A tryptophan sits on a strand in the middle of this site, with small hydrophobic residues, arginines and aspartates around it. The target is a DUF4376 domain-containing protein from Novosphingobium, possibly just one domain of it, and the binder is a nanobody. Every structure and outcome here is a model's prediction, with no lab measurement behind it.

Target sequence: MAHIFHIEREGHGGDPQPISLPEWTEVVARVEGVRMAHGDACAINPLTEDRIVIPNRGGDVELFRPDCQQWMRALWWTPEGTVRFAAPATDEDPVVQTAKVLAAQLEARVVDDDGRVYN

Starting nanobody: EVQLVESGGGLVQTGGSLRLSCTASGSISSLEFVGWYRQVPGTQYELVAGIDRDGITFYEDSVKGRFTISRDNAKNTLYLQMNSLKPEDTGMYYCAGGLGYFQLSSWGQGTQVTVSS

This is the structural model for those sequences.
């Protein structure tokens, strides 16, 4: 079962310090291997074959995947001011290392579901 | 694989309330994200409300303040409390879940909500 990872920022005393959407957008523009996603995500419901729109409420980010040479949605910003992504499926997945670069630019940390910090 | 089954739809007058239920055949807590989707005019379904494993909720702007999503892990059930219903809320609602809201892997068959004037 995959876990969710977070990019989050804490102030003095451990209080949350939200990441704003403008901050996220600026950092993504500066980091190689990520880019802001354009438009909503779309999937096909396998039961009904209907198109399912997964709204981009702002802050969806694509990650370049070297193994398949494709840009794929991987990170999303939340209105609470955190960024989330799914745990890597394989050791070759660049997502954690890329998230650490993004987090450093934001003075933030990458944390997994168990509270482990990735520096 | 987790199977999802919806219930609770029906006919209600404007201003009324309904509670939708989505019961999982396996552990609903195994889903990293689960949410309710509804069909807008045409063939597309859009997220109405979602909840992740940590309890962080997401709502479409048009339902904020009127709809409340919740999850009862002991009952393997996701709920959508829909208050102050409007005719524009009419549609087929289904639940779906998976790894984040990009990576849906479990789907229901839907329940109809009809809001009359």
């Amino acid at each position: 079962m995959a876990h969710i990872f977070h990019i989050e920022r804490e102030g003095h005393g451990g209080d949350p310090q939200p990441i704003s959407l403008p901050e996220w957008t600026e950092v993504v523009a500066r980091v190689e291997g990520v880019r802001m996603a354009h438009g909503d995500a779309c999937a096909i419901n396998p039961l009904t074959e209907d198109r399912i729109v997964i709204p981009n409420r702002g802050g969806d980010v694509e990650l370049f995947r070297p193994d398949c040479q494709q840009w794929m949605r991987a990170l999303w910003w939340t209105p609470e001011g955190t960024v989330r992504f799914a745990a890597p499926a394989t050791d070759e997945d660049p997502v954690v290392q890329t998230a650490k670069v993004l987090a450093a630019q934001l003075e933030a940390r990458v944390v997994d579901d168990d509270g482990r910090v990735y520096n | 694989e987790v199977q999802l089954v919806e219930s609770g739809g029906g006919l209600v007058q404007t201003g009324g309330s309904l509670r939708l239920s989505c019961t999982a055949s396996g552990s609903i807590s195994s889903l990293e994200f689960v949410g309710w989707y509804r069909q807008v005019p045409g063939t597309q379904y859009e997220l109405v409300a979602g909840i992740d494993r940590d309890g962080i909720t997401f709502y479409e702007d048009s339902v904020k303040g009127r709809f409340t999503i919740s999850r009862d892990n002991a009952k393997n059930t996701l709920y959508l409390q829909m208050n102050s219903l409007k005719p524009e809320d009419t549609g087929m609602y289904y639940c779906a879940g998976g790894l984040g809201y990009f990576q849906l892997s479990s789907w229901g068959q839907g329940t109809q909500v009809t809001v009359s004037s």

Numbering runs sequentially along each chain, without an antibody scheme. The nanobody's CDR3 lies around that tryptophan, target W76, its CDR2 meets target R84 and D113, and its framework Y45 pairs backbone to backbone with target R51 and V53. Replacements are always in the binder, and each trial is compared with the parent, the best design so far.

Trial 1 makes E32A in CDR1 and G100L in CDR3. E32 rests on target I4, close to the like charge of D113, while G100 only grazes target I4 and W76. The result is a large predicted gain, and this becomes the parent. A32 keeps the I4 contact, L100 lies against target W76, R84 and F85, and binder F33 now reaches W76 too. Filling a hydrophobic gap and removing a repulsion could both help, but the trial cannot separate them.

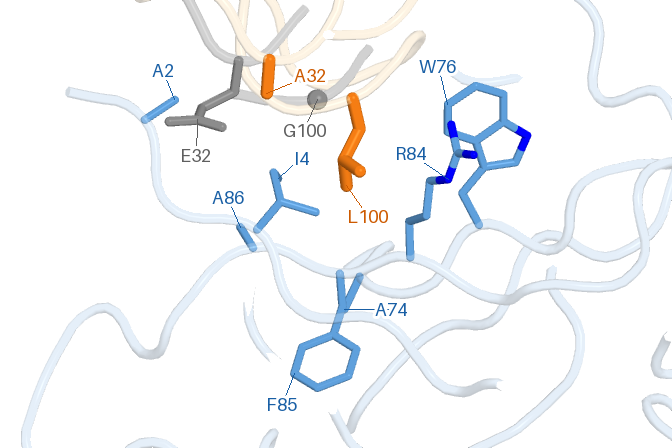
G100L and E32A near target I4, W76, R84 and F85, with old side chains gray, new ones orange and target residues blue. Only one of the repeated predictions is pictured each time, with dashes for its possible hydrogen bonds; only those that persist from model to model count as bonds in the text.

Trial 2 combines I56F in CDR2 with L99R and Y101L in CDR3. I56 touches target E80, L99 touches I4 and A86, and Y101 lies on I54 and W76 while hydrogen-bonding to D60. The predicted effect is strongly negative. The model cannot place this variant reliably, so there are no new contacts to read and no way to blame one replacement.

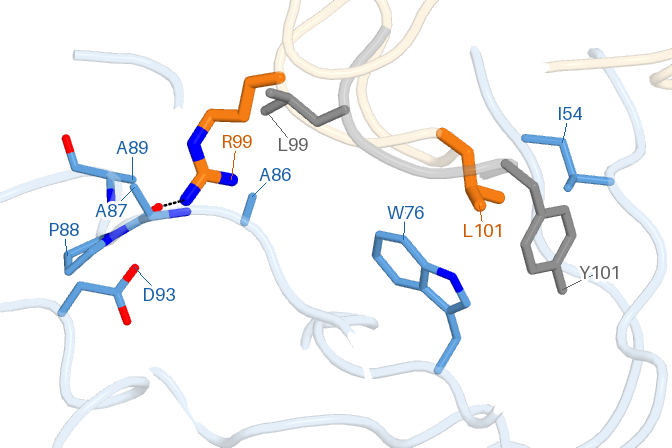
Y101L and L99R with target I54, W76, A86 and A89.

Trial 3 changes a run of CDR3 with Y101W, F102E and Q103V. Y101 holds target I54, W76 and D60, F102 nestles among A41, D60 and R73 through W76, and Q103 just brushes A86. A large predicted loss follows, with no dependable pose. One plausible cost is putting a carboxylate into a largely hydrophobic pocket beside target D60.

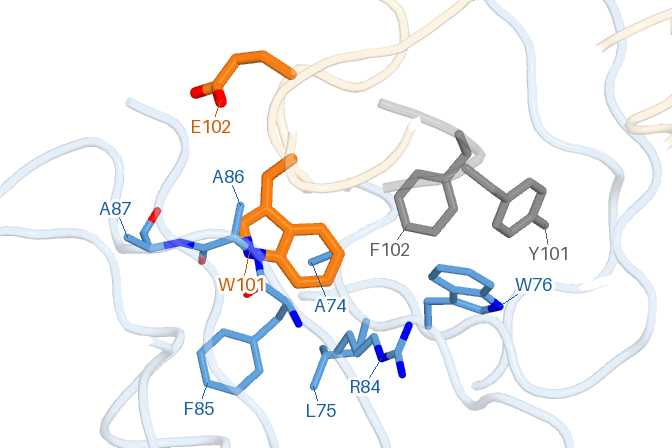
Y101W and F102E, overlaid on the parent's pose, with target A74, L75, W76 and R84.

Trial 4 tries F33H in CDR1 with L100M. Both original residues touch target W76, and L100 also meets R84 and F85. This is a predicted loss. The binder shifts, H33 finds no steady partner, and M100 lies on target A74, W76 and A86. Binder D54 gains a salt bridge to target R84, while binder E60 loses one to R57. The more polar ring and more flexible chain may hold the W76 patch less snugly.

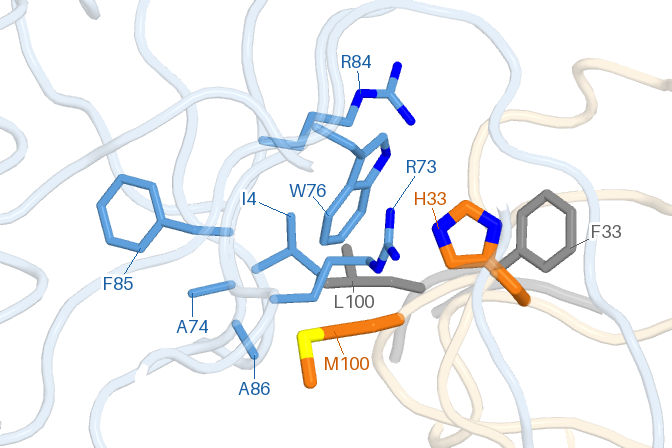
L100M and F33H with target A74, W76, R84, F85 and A86.

In trial 5 the replacements are F33Y, F58R and Y101L. All three original rings touch target W76, with CDR2's F58 also on T78 and Y101 on I54 and D60. The predicted effect is heavily negative, and the binding mode is unresolved. Changing so much of the tryptophan's surroundings at once, including adding a charge, may be too disruptive.

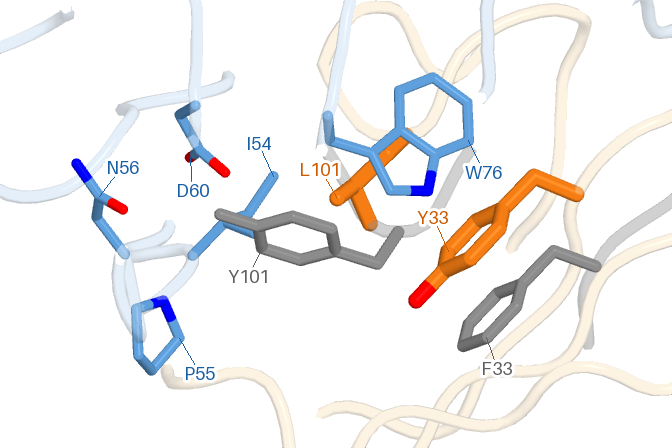
Y101L and F33Y with target I54, D60 and W76.

Trial 6 pairs Y101W with L104M, both in CDR3. Y101 spans target I54, W76 and D60, whereas L104 only skims I54. The predicted loss is large, and no trustworthy pose emerges. Since L104 contributes little contact, I suspect the bulkier indole at 101 fits poorly, though it is not tested alone.

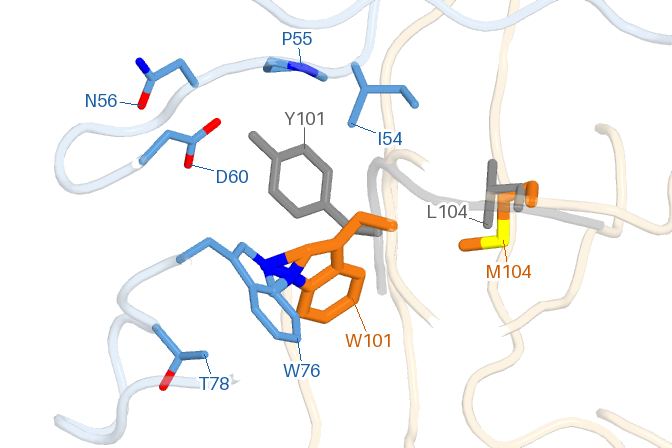
Y101W and L104M with target I54, P55, D60 and W76.

Trial 7 brings L99R, L100G and Q103E. In the parent, L99 meets target I4 and A86, L100 covers W76, R84 and F85, and Q103 grazes A86. The predicted effect is negative. In a shifted pose, R99 lies along target A86 and A89 and hydrogen-bonds to the A87 backbone, while E103 still only grazes A86. G100 makes only faint contact, and binder F33 leaves W76. Losing the leucine's bulk is the likeliest cost.

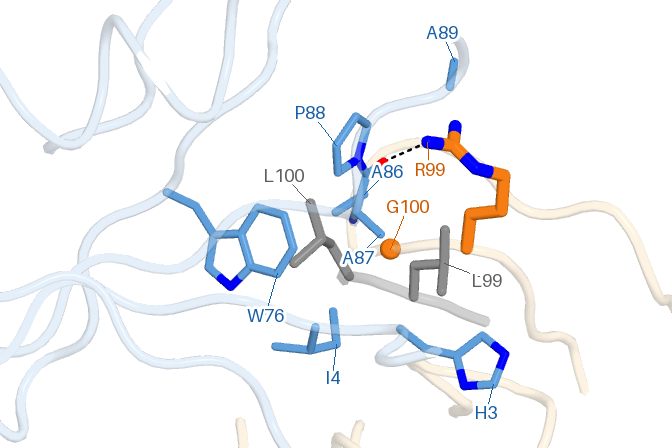
L99R and L100G with target I4, W76, A86, A87 and A89.

Trial 8 makes D52E and F58M in CDR2, plus L100H. D52 forms a salt bridge with target R84, F58 covers W76 and T78, and L100 sits against W76, R84 and F85. Together they give a large predicted loss and an uncertain placement. Glutamate preserves the charge, so the altered packing around W76 looks the more likely problem.

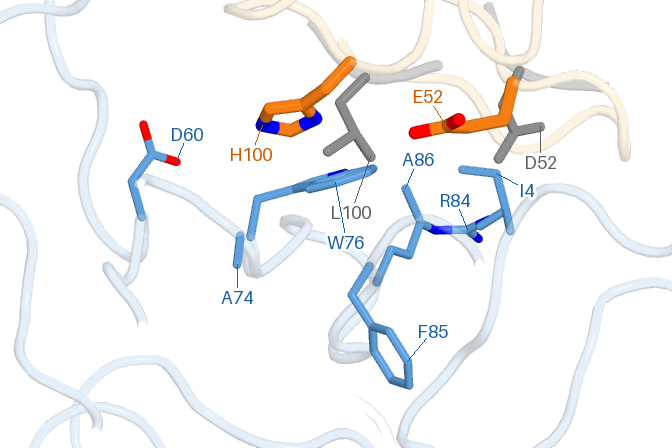
L100H and D52E with target I4, W76, R84 and F85.

Trial 9 uses A32V, F58L and L99T. A32 touches target I4, F58 touches W76 and T78, and L99 touches I4 and A86. The predicted effect is sharply negative, with no settled pose to inspect. Crowding at 32 or the missing ring at 58 could contribute, but both are guesses.

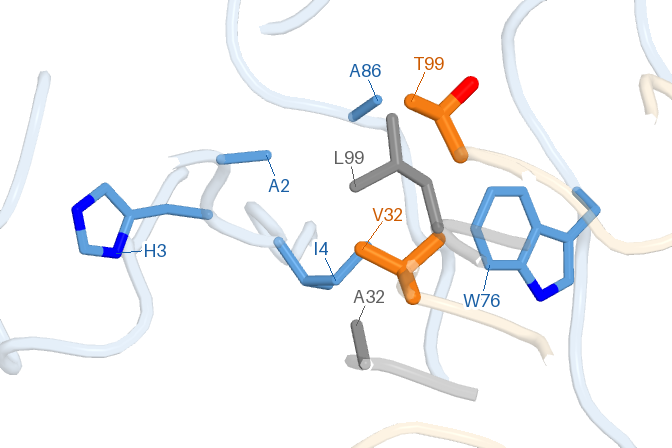
L99T and A32V with target H3, I4, W76 and A86.

Trial 10 joins R53S in CDR2 to F102V. R53 makes a salt bridge with target D113, and F102 fills the pocket by A41 and R73 through W76. The outcome is a large predicted loss, and the model finds no convincing arrangement. Serine cannot supply the charge and valine supplies much less surface, so either could matter.

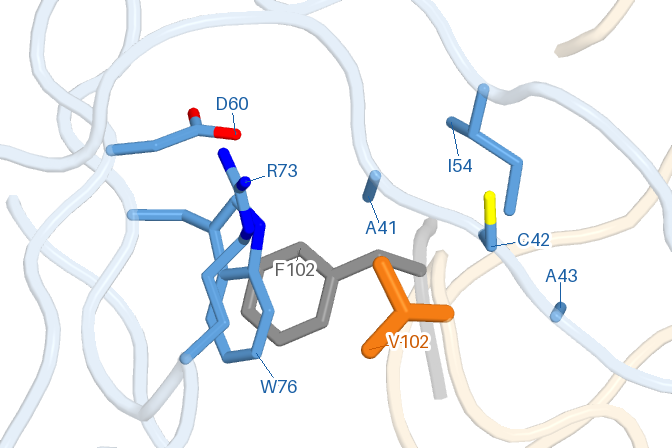
F102V with target A41, I54, D60, R73 and W76.

Trial 11 tests A32S and F102T, replacing the methyl on target I4 and the ring between target A41 and W76. The predicted effect is strongly negative, and the complex is poorly defined. Both sites become more polar, but the much smaller side chain at 102 is probably the bigger disturbance.

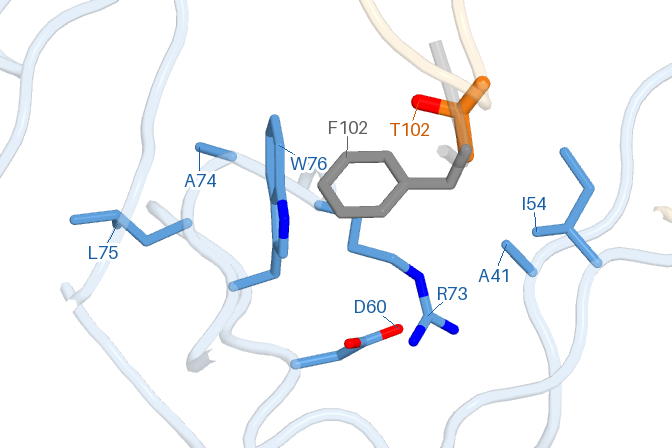
F102T with target A41, R73, A74, L75 and W76.

Trial 12 combines F33I, D52P and F102V. F33 leans on target W76, D52 pairs with R84, and F102 occupies its pocket. A large predicted loss results, without a reliable pose. Two aromatic rings and a salt bridge go at once, and proline may also distort CDR2.

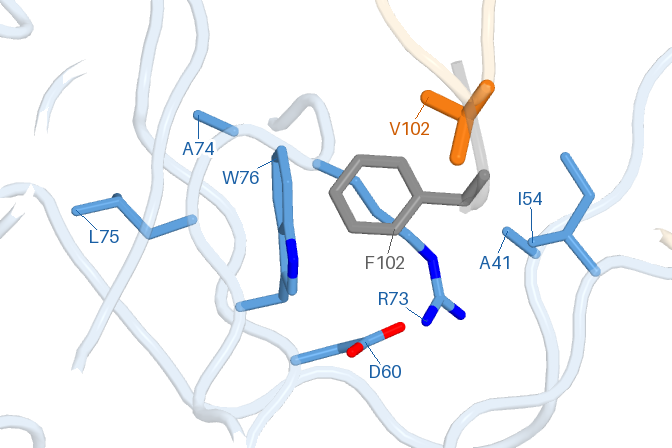
F102V with target A41, D60, R73, A74 and W76.

Trial 13 makes D52S, F58L and Y101R. The originals engage target R84, the W76 and T78 pair, and the I54, D60 and W76 group, respectively. The predicted effect is very negative, and placement is again uncertain. Arginine could in principle pair with target D60, but any such benefit seems outweighed by the lost salt bridge and hydrophobic cover.

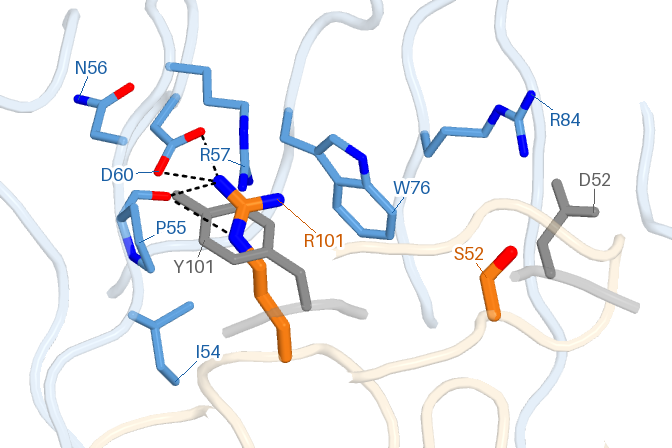
Y101R and D52S with target I54, D60, W76 and R84.

Trial 14 brings D52E and D54S in CDR2, with L99R. D52 pairs with target R84, D54 has no steady partner, and L99 lies on I4 and A86. This is a predicted gain, and all three pass into the new parent. E52 keeps the R84 salt bridge while reaching target I4 and hydrogen-bonding to H6. S54 brushes D113, and R99 lies on A86 and A89 with a hydrogen bond to the A87 backbone. Binder R53 trades its D113 salt bridge for a hydrogen bond to target H3.

Longer reach and one less acid near D113 may both help. D52E and L99R each appeared in earlier losses, so a losing combination does not rule out its members.

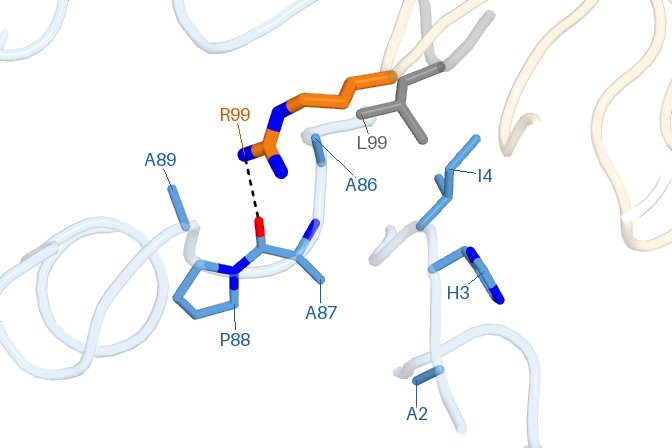
L99R with target I4, A86, A87, P88 and A89.

Trial 15 tries F33Y, I56F and Q103D. In this parent, F33 touches target W76, I56 grazes H6 and R84, and Q103 hydrogen-bonds to the R73 backbone. The predicted effect is about neutral, so the parent stays. F56 settles on target T78 and R84, but Y33 only brushes I4 and D103 has no steady contact. Binder Y45 also loses its backbone bond to target V53. The added packing may simply offset the lost bonds.

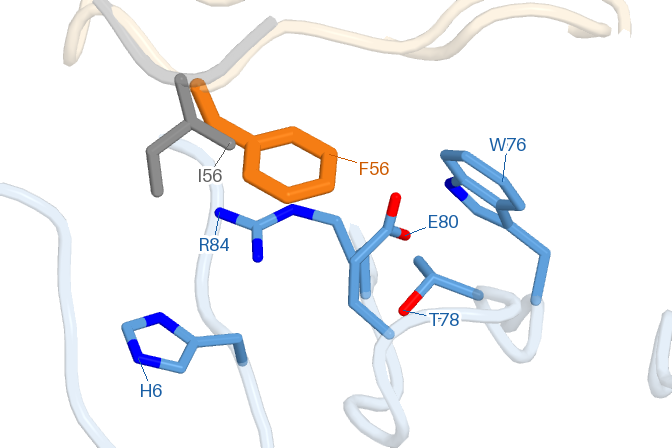
I56F with target H6, W76, T78, E80 and R84.

Trial 16 makes A32L, I56V and L100P. A32 sits against target H3 and I4, I56 skims H6 and R84, and L100 covers W76, R84 and F85. The predicted loss is large, with no credible pose. Leucine may be too big at 32, and proline both shortens the side chain at 100 and constrains CDR3.

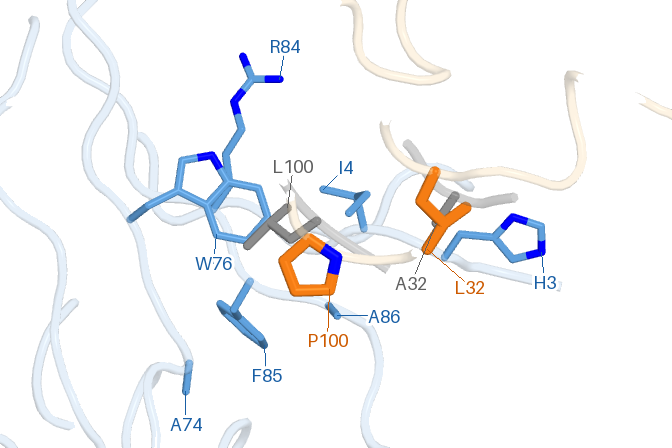
L100P and A32L with target H3, I4, W76, R84 and F85.

Trial 17 combines S29T in CDR1 with I56Y and F102V. S29 has no steady contact, I56 lightly meets target H6 and R84, and F102 lies against A41, R73, A74 and L75. The predicted effect is strongly negative. T29 grazes target H3, Y56 lies on T78 and R84 and hydrogen-bonds to T78 and E80, and binder R53 bridges to D113 and D114. However, V102 touches A41, I54 and W76, leaving the R73 to L75 stretch, and binder Y45 loses its bond to V53. The new polar contacts apparently cannot make up for an underfilled pocket.

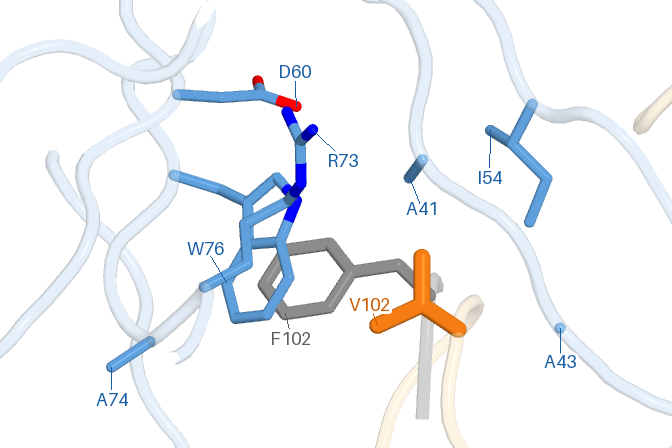
F102V with target A41, I54, R73, A74 and W76.

Trial 18 makes F33Y, I56F and Y101L. F33 touches target W76, I56 grazes H6 and R84, and Y101 lies on I54 and W76 with its hydrogen bond to D60. The outcome is a predicted gain, and all three are kept. Y33 only brushes target I4, F56 spreads over W76, T78 and R84, and L101 holds I54 and W76 without the D60 bond. Binder Y45 gains a backbone bond to target R51.

Compared with trial 15, this variant has L101 and retains Q103, so either could explain the difference. Y101L also featured in trials 2 and 5, which suggests that its value depends on the surrounding sequence.

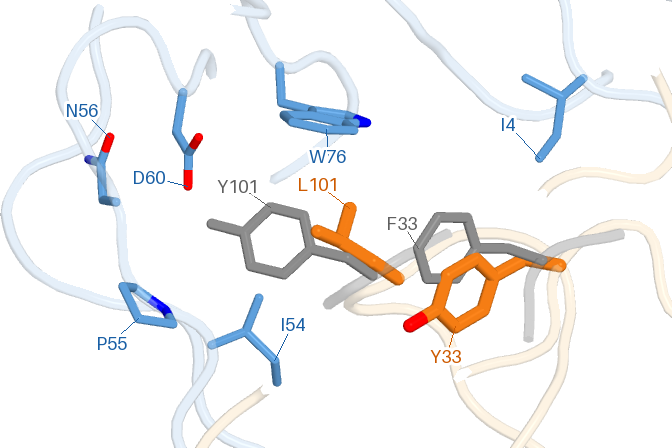
Y101L and F33Y with target I4, I54, D60 and W76.

The trial 18 design is the best overall, with a confidently modelled interface and a large predicted gain over the start. It carries E32A, F33Y, D52E, D54S, I56F, L99R, G100L and Y101L.

Final nanobody: EVQLVESGGGLVQTGGSLRLSCTASGSISSLAYVGWYRQVPGTQYELVAGIERSGFTFYEDSVKGRFTISRDNAKNTLYLQMNSLKPEDTGMYYCAGGRLLFQLSSWGQGTQVTVSS

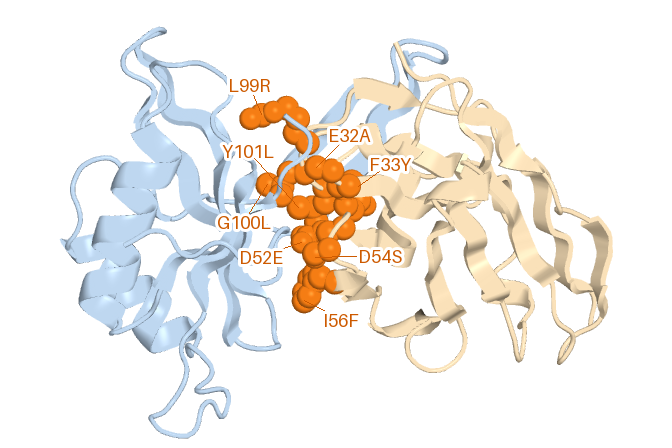
The final complex, with the target pale blue, the binder pale orange and side chains that differ from the start as orange spheres.

What the predictions favor is hydrophobic cover around target W76, supplied by binder F56, F58, L100, L101 and F102. Keep phenylalanine at 58 and 102 and leucine at 100, since every trial replacing one of them is a predicted loss, although always alongside other replacements. Position 101 can take tyrosine or, in a suitable background, leucine. Position 32 seems to suit a small alanine against target A2, H3 and I4.

At the rim, the models favor an acid at binder 52 for target R84, arginine at 53 for D113 and D114, and a neutral residue at 54. Arginine at 99 and glutamine at 103 can reach the target backbone at A87 and R73. Binder Y37, Q44, Y45 and W107 hold the target's A43 to V53 stretch and are never varied here. Avoid acids facing D113, small or polar side chains in the pocket at 102, tryptophan or arginine at 101, and prolines at 52 or 100.